The target is an SRPBCC family protein from Bacteroidales.

Target sequence: MSTTKITSEILKIESPIRDVYALLSDFSRIGRLVEMAKQMGMTNGLEMDKISEKIESTRFTEDACYITLKGMGELAVKIVEKEEPKLIKLGGDGATPFEFNLWIQLLENGPYDTRMKITFQGELNMVMKMMLKGKLEKGINQLGEGLAKIPYSLLSNSGF

Starting minibinder: SSIFGEILRDIEASMDLHKIAIEYKRFYDEGYSDPKKMKEYEKLFYKNGISYDDIMKNLASLD

Predicted starting complex, target first:
Amino acid sequence: MSTTKITSEILKIESPIRDVYALLSDFSRIGRLVEMAKQMGMTNGLEMDKISEKIESTRFTEDACYITLKGMGELAVKIVEKEEPKLIKLGGDGATPFEFNLWIQLLENGPYDTRMKITFQGELNMVMKMMLKGKLEKGINQLGEGLAKIPYSLLSNSGF
Amino acid sequence: SSIFGEILRDIEASMDLHKIAIEYKRFYDEGYSDPKKMKEYEKLFYKNGISYDDIMKNLASLD
């Protein structure tokens, strides 16, 4: 086992930092967003099924996302540290294949200009590192790009 | 297939391949004690994007 660290590109979000932090620090709001996206797009629901056939179900609380995987049981991604408005730290719990953390760091660059960086850190064995590192780099950047497209201010103003 | 689905599949495969890599290193340290299995394992590594050079560079880091 050795520590593998992967950092995303810096993403620009055209929203106030308070709106970005409020959504990303609350998994229940993220859960409602996921459900709303499914209702607005049947194709997106099918794409969620295509993400992994191993995902049987998900459940969201304020501090956690619980994921039931075929053959691996239940794991959770939990908020383990917050520092408003600049840091949300995530950690794994339950049936995780390796120890890992994810940091979401936010920086105010203007009233409608928030910069975001995502850092993954995991304890990977040699085989995992060789097979996963390139895909994890791509995945972390795609996660960042996806989070940067959320209309944070619209959601905040609508009472989300 | 999405990158996240690929990651989940590779996580599962990597757990199995890690056990195989440990056994491969044992055969190697024993002086190629099971060359037939070693060839089978090399095919599995290659099929999963792990080259012979990758194995050789990292043999000392396996337990």

Every structure and binding outcome here is a computational prediction, and none comes from an experiment.

The first variant makes two changes in the binder's first helix, S14→A and H18→F. S14 rests against the target's M128, and H18 against its N125. The pair is expected to hurt, so the starting design stays as the parent sequence. The variant cannot be placed reliably on the target. Both changes remove polar groups, but there is no telling which matters more.

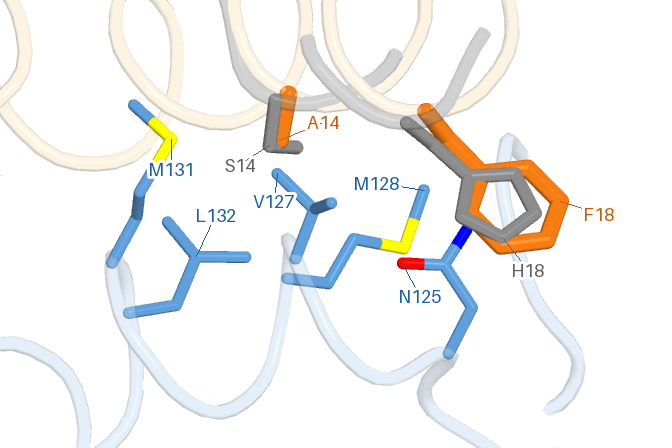
S14→A and H18→F near target N125, V127, M128, M131 and L132, with old side chains in gray, new ones in orange and target residues in blue. The close-ups each come from a single predicted structure, whose polar contacts are dashed; a bond that most other predictions lack is treated as absent in the text.

Next come S2→W and H18→L. S2, in the binder's opening loop, hydrogen bonds to the backbone of target I51, while H18 meets target N125. This is expected to hurt badly, and no dependable bound structure emerges. Tryptophan may be unable to reproduce the small serine's hydrogen bond, or leucine may be a poor partner for a polar asparagine.

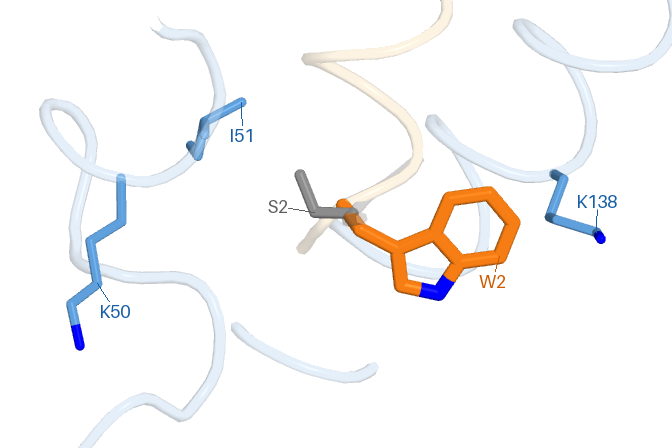
S2→W beside target K50, I51 and K138.

I3→Y replaces a first-helix residue lying against target K135, K138, G139 and Q142, and S61→Q replaces a third-helix residue that only grazes target M126. These changes are expected to hurt. The binder's position becomes uncertain, so contacts cannot explain the result, though the more engaged position 3 is the likelier cause.

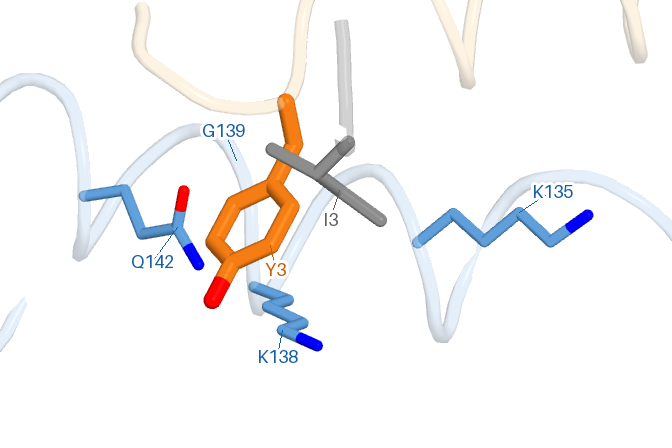
I3→Y, overlaid on the parent's pose, with target K135, K138, G139 and Q142.

Another variant combines I11→L and H18→Y in the first helix. I11 sits on a hydrophobic patch formed by target P97, F98 and L132, and H18 touches target N125. The combination is expected to help, and it becomes the parent sequence. L11 keeps the patch and adds target M128, while Y18 reaches target V127 as well as N125. Leucine's different branching may fit the patch better, and tyrosine offers a larger ring with a polar tip. Either could account for the gain.

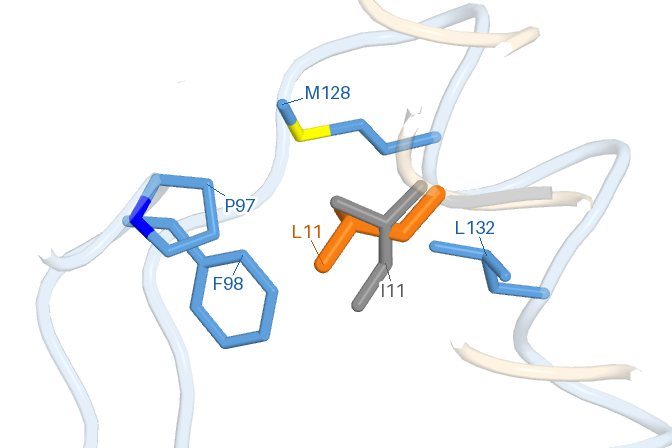
I11→L among target P97, F98, M128 and L132.

L17→G removes a first-helix side chain that leans on target M131. On its own, this change is expected to hurt severely, and it leaves no credible bound arrangement. Glycine has nothing with which to cover the methionine, and its flexibility probably also weakens the helix that carries most of the interface.

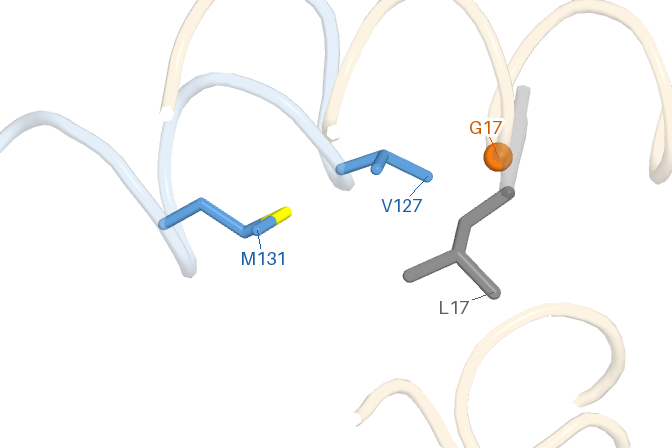
L17→G next to target V127 and M131.

I50→F alters a binder loop residue touching target M130 and M131, and L62→A shortens a third-helix residue touching target M126. Together they are expected to make little difference, and neither is kept. F50 adds target V127, but A62 has no stable contact. Binder D10, L17 and N48 all lose target M131, with L17 turning to V127, so gains and losses may simply cancel.

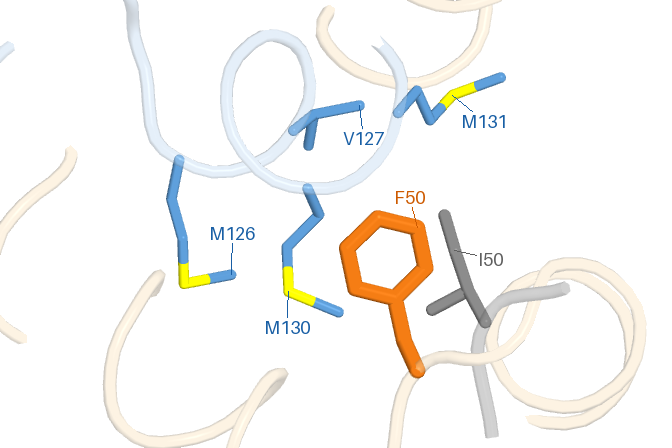
I50→F with target M126, V127, M130 and M131.

Back in the first helix, F4→N accompanies L11→E. In the parent, F4 contacts target I51, G139 and L143, and L11 contacts target P97, F98, M128 and L132. The changes are expected to hurt a great deal, and the binder finds no convincing position. Burying an amide or a charge against these oily surfaces would mean shedding water with few polar partners to replace it, a likely reason for the loss.

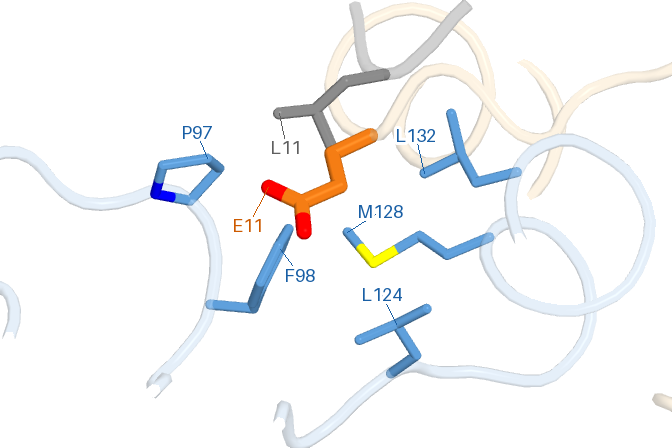
L11→E, overlaid on the parent's pose, with target P97, F98, L124, M128 and L132.

E12→Y replaces a first-helix glutamate that forms a salt bridge with target K54. It comes with K36→E, at a second-helix position with no lasting target contact. This variant is expected to help, and both changes enter the parent sequence. Y12 lies against target K54 and M72 and hydrogen bonds to the backbone of target K70. Binder M15 also gains M72, while D10 loses target M131. E36 still makes no stable contact, which points toward the tyrosine, although an effect of the charge reversal cannot be excluded.

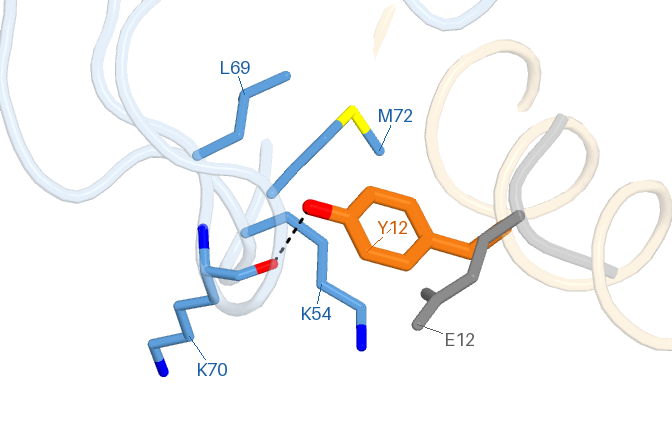
E12→Y beside target K54, L69, K70 and M72.

The next pairing is Y18→M and N58→Q. Y18 touches target N125 and V127, and N58, in the third helix, touches target M126 and M130. These changes are expected to hurt considerably. M18 only brushes the tyrosine's partners, Q58 retains just M126, and binder L62 loses that methionine, though L8 picks up target S52. Two flexible side chains seem to hold this stretch of the target less snugly.

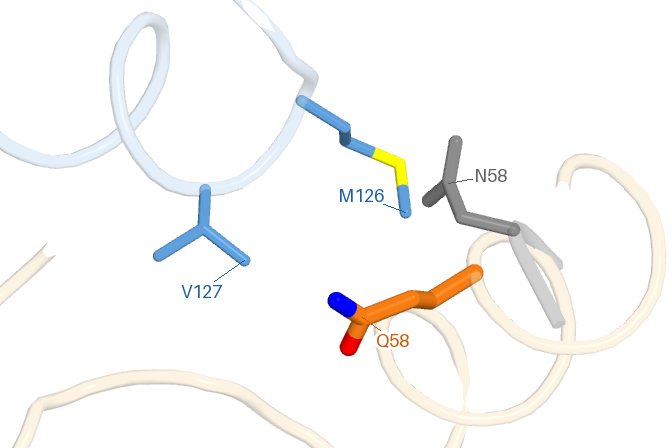
N58→Q near target M126 and V127, with the parent binder overlaid on the new pose.

N58→I changes that same asparagine alone, where it meets target M126 and M130. It is expected to help greatly and is carried into the parent sequence. I58 contacts both methionines and target V127. Binder S14, K57 and S61 gain target M131, M130 and M126 respectively, while binder Y18, I50 and L62 lose V127, M130 and M126. Here the credit belongs to one change. A compact hydrophobic side chain probably suits this nonpolar surface better than an amide does.

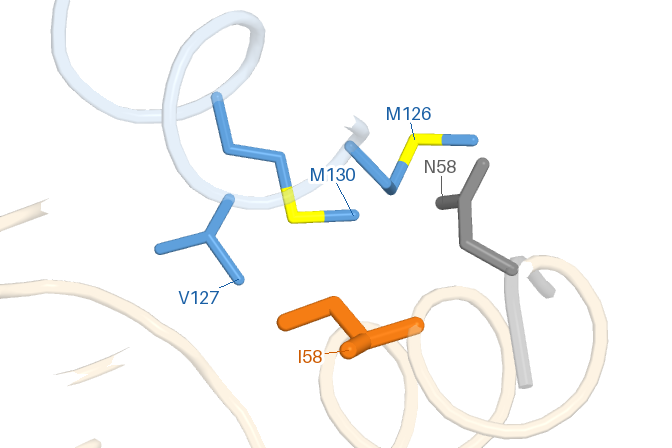
N58→I with target M126, V127 and M130.

I7→S and L11→Y fall on neighboring turns of the first helix. I7 touches target K135 and L136, and L11 now touches target P97, F98 and L132. The variant is expected to hurt sharply and yields no trustworthy complex. Serine may leave a gap where isoleucine sat, and tyrosine may be too large or too polar for the leucine's patch.

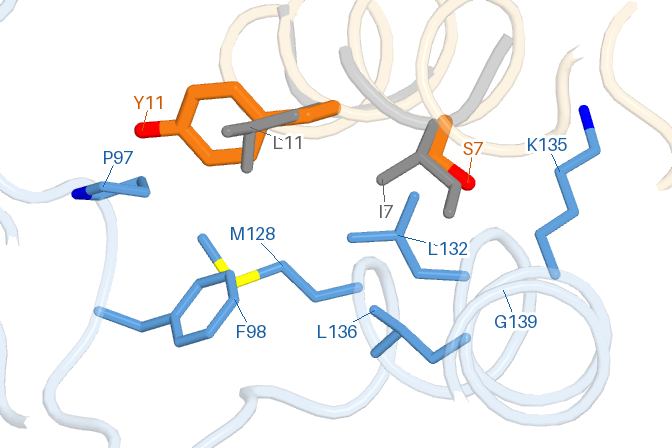
L11→Y and I7→S with target P97, F98, M128, L132, K135, L136 and G139.

Y12→E restores the original glutamate, replacing the ring that meets target K54, K70 and M72. Alongside it, A13→I enlarges a residue that just reaches target M131. The expected effect is roughly neutral, and the parent sequence stays. E12 regains its salt bridge to K54, and I13 settles against M131. Binder D10 and Y18 recover contacts, while L8, S14 and M15 lose some. The isoleucine may offset the missing tyrosine, or position 12 may accept either way of engaging the lysine.

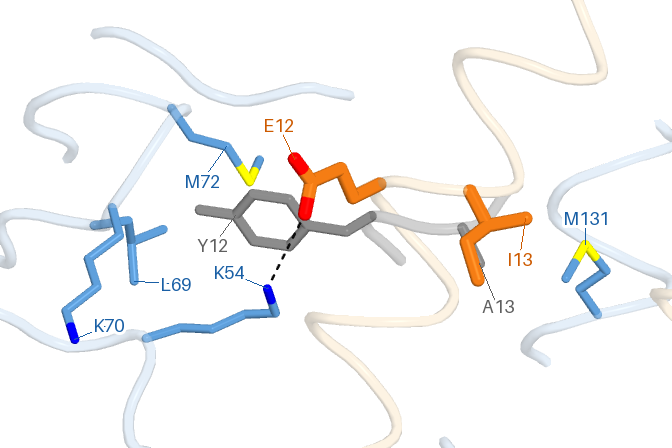
Y12→E and A13→I with target K54, L69, K70, M72 and M131.

I3→E is tried with S14→T. I3 lies along target K135, K138, G139 and Q142, and S14 sits against target V127, M128 and M131. This pair is expected to hurt heavily, with no clear placement for the binder. Despite the nearby lysines, glutamate may be a poor substitute for isoleucine's nonpolar surface. Threonine's extra methyl group could also crowd position 14.

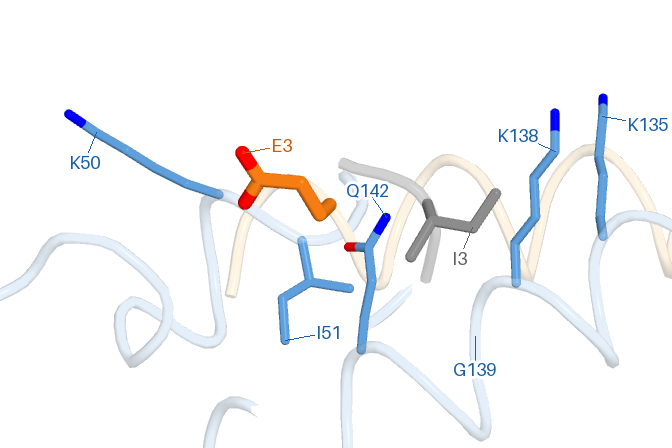
I3→E, overlaid on the parent's pose, with target K50, I51, K135, K138, G139 and Q142.

I7→Y and D54→T affect different binder helices. I7, in the first, contacts target K135 and L136, and D54, in the third, contacts target M130. The changes are expected to hurt substantially, and the bound arrangement is unresolved. A tyrosine ring may not fit against the target's helix, while threonine tends to be a poor helix former.

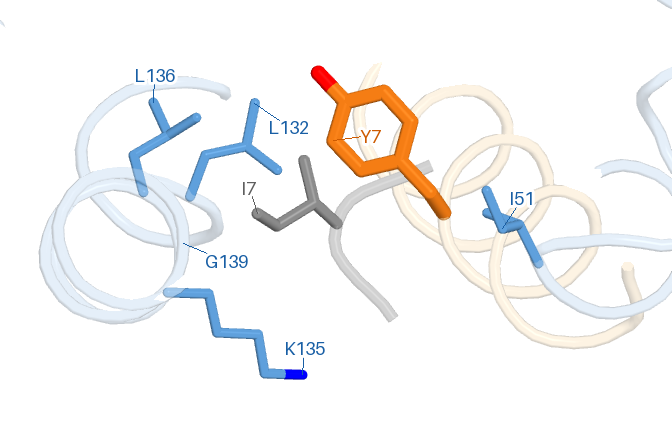
I7→Y, overlaid on the parent's pose, with target I51, L132, K135, L136 and G139.

Y12→Q and L17→Y remove one ring from the first helix and add another. Y12 engages target K54, M72 and the K70 backbone, and L17 touches target M131. The exchange is expected to hurt badly. Q12 hydrogen bonds to K54 but drops the other partners, while Y17 stays on M131. Binder S14, M15 and N48 lose target V127, M72 and M131 respectively, suggesting looser packing around both sites.

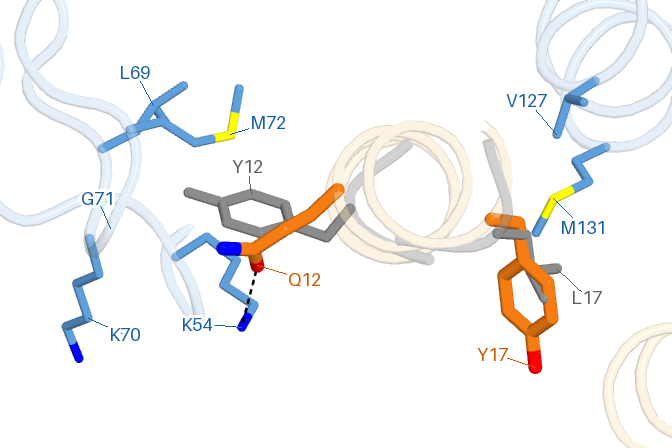
Y12→Q and L17→Y with target K54, L69, K70, G71, M72, V127 and M131.

M15→F changes a single first-helix residue that spans target M72 and P97. It is expected to hurt severely. F15 keeps P97 but leaves M72 for target F98 and M128, and the binder shifts. Its I3, F4 and I7 find new partners, but I3 loses target K135, K138 and G139. The rigid ring apparently cannot fit where methionine bends into place, so being hydrophobic is not enough here.

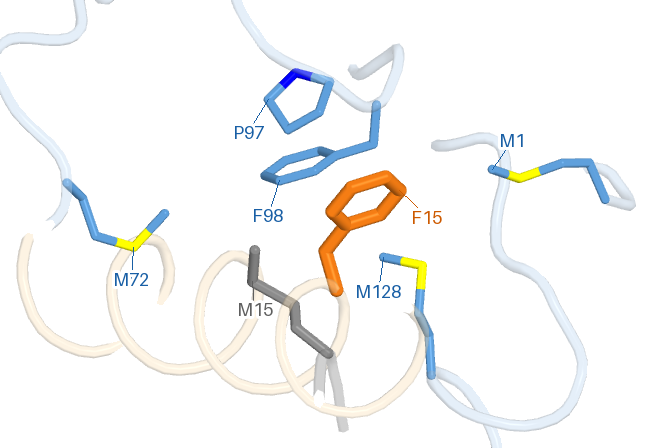
M15→F among target M1, M72, P97, F98 and M128.

I3→Y returns, this time with E6→K in the same helix. I3 contacts target K135, K138, G139 and Q142, and E6 lies against K135 and forms a salt bridge with it. The variant is expected to hurt. Y3 keeps the isoleucine's partners, but K6 has no persistent contact, and binder L8 trades target L69 for S52. Replacing a salt bridge with like charges is a plausible cause, though both variants containing Y3 fare worse, so the ring may contribute.

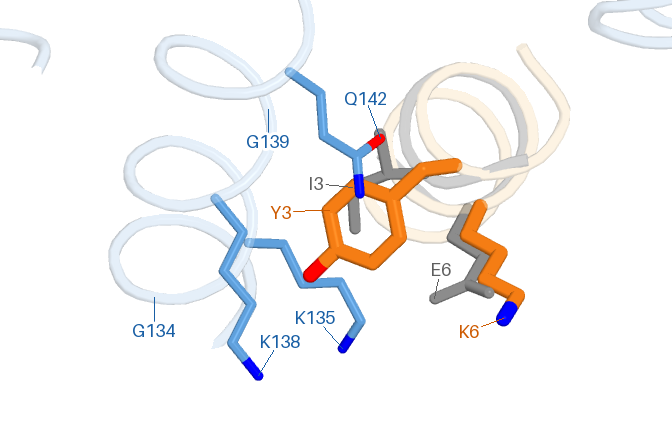
I3→Y and E6→K with target G134, K135, K138, G139 and Q142.

The best design overall carries I11→L, E12→Y, H18→Y, K36→E and N58→I. Its interface is modelled with confidence, and its predicted binding is far better than that of the starting design.

Final sequence: SSIFGEILRDLYASMDLYKIAIEYKRFYDEGYSDPEKMKEYEKLFYKNGISYDDIMKILASLD

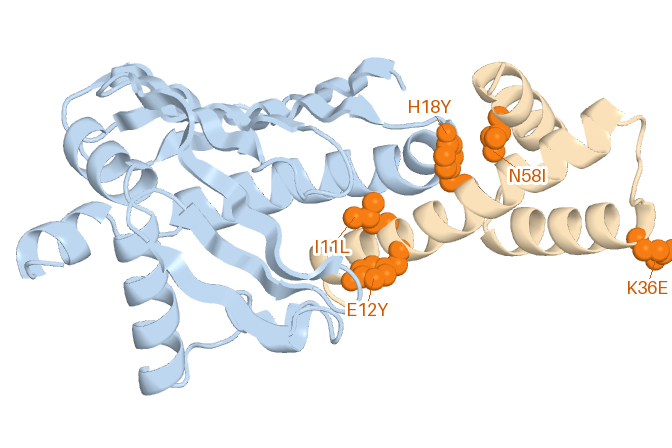
The final complex, with the target in pale blue, the binder in pale orange and side chains that differ from the start as orange spheres.

For this target, the predictions favor a first helix with a closely fitted hydrophobic face. Binder I3, F4 and I7 lie along the target helix running through K135 to L143. L11 and M15 cover the region around target M72, P97, F98 and L132, and L17 covers target M131. In the binder's third helix, the clearest preference is for isoleucine over asparagine at position 58, against target M126, V127 and M130.

Around that core, the favored design keeps acidic residues at binder positions 6 and 10 for target K135, a small serine at 14, and tyrosines at 12 and 18. These preferences are less certain, since none is tested alone, and glutamate at 12 does about as well when paired with isoleucine at 13.

The predictions argue most directly against glycine at binder position 17 and phenylalanine at 15. The paired changes also suggest avoiding polar or charged residues at 3, 4, 7 and 11, bulky tyrosines at 3, 7 and 11, and a positive charge facing target K135.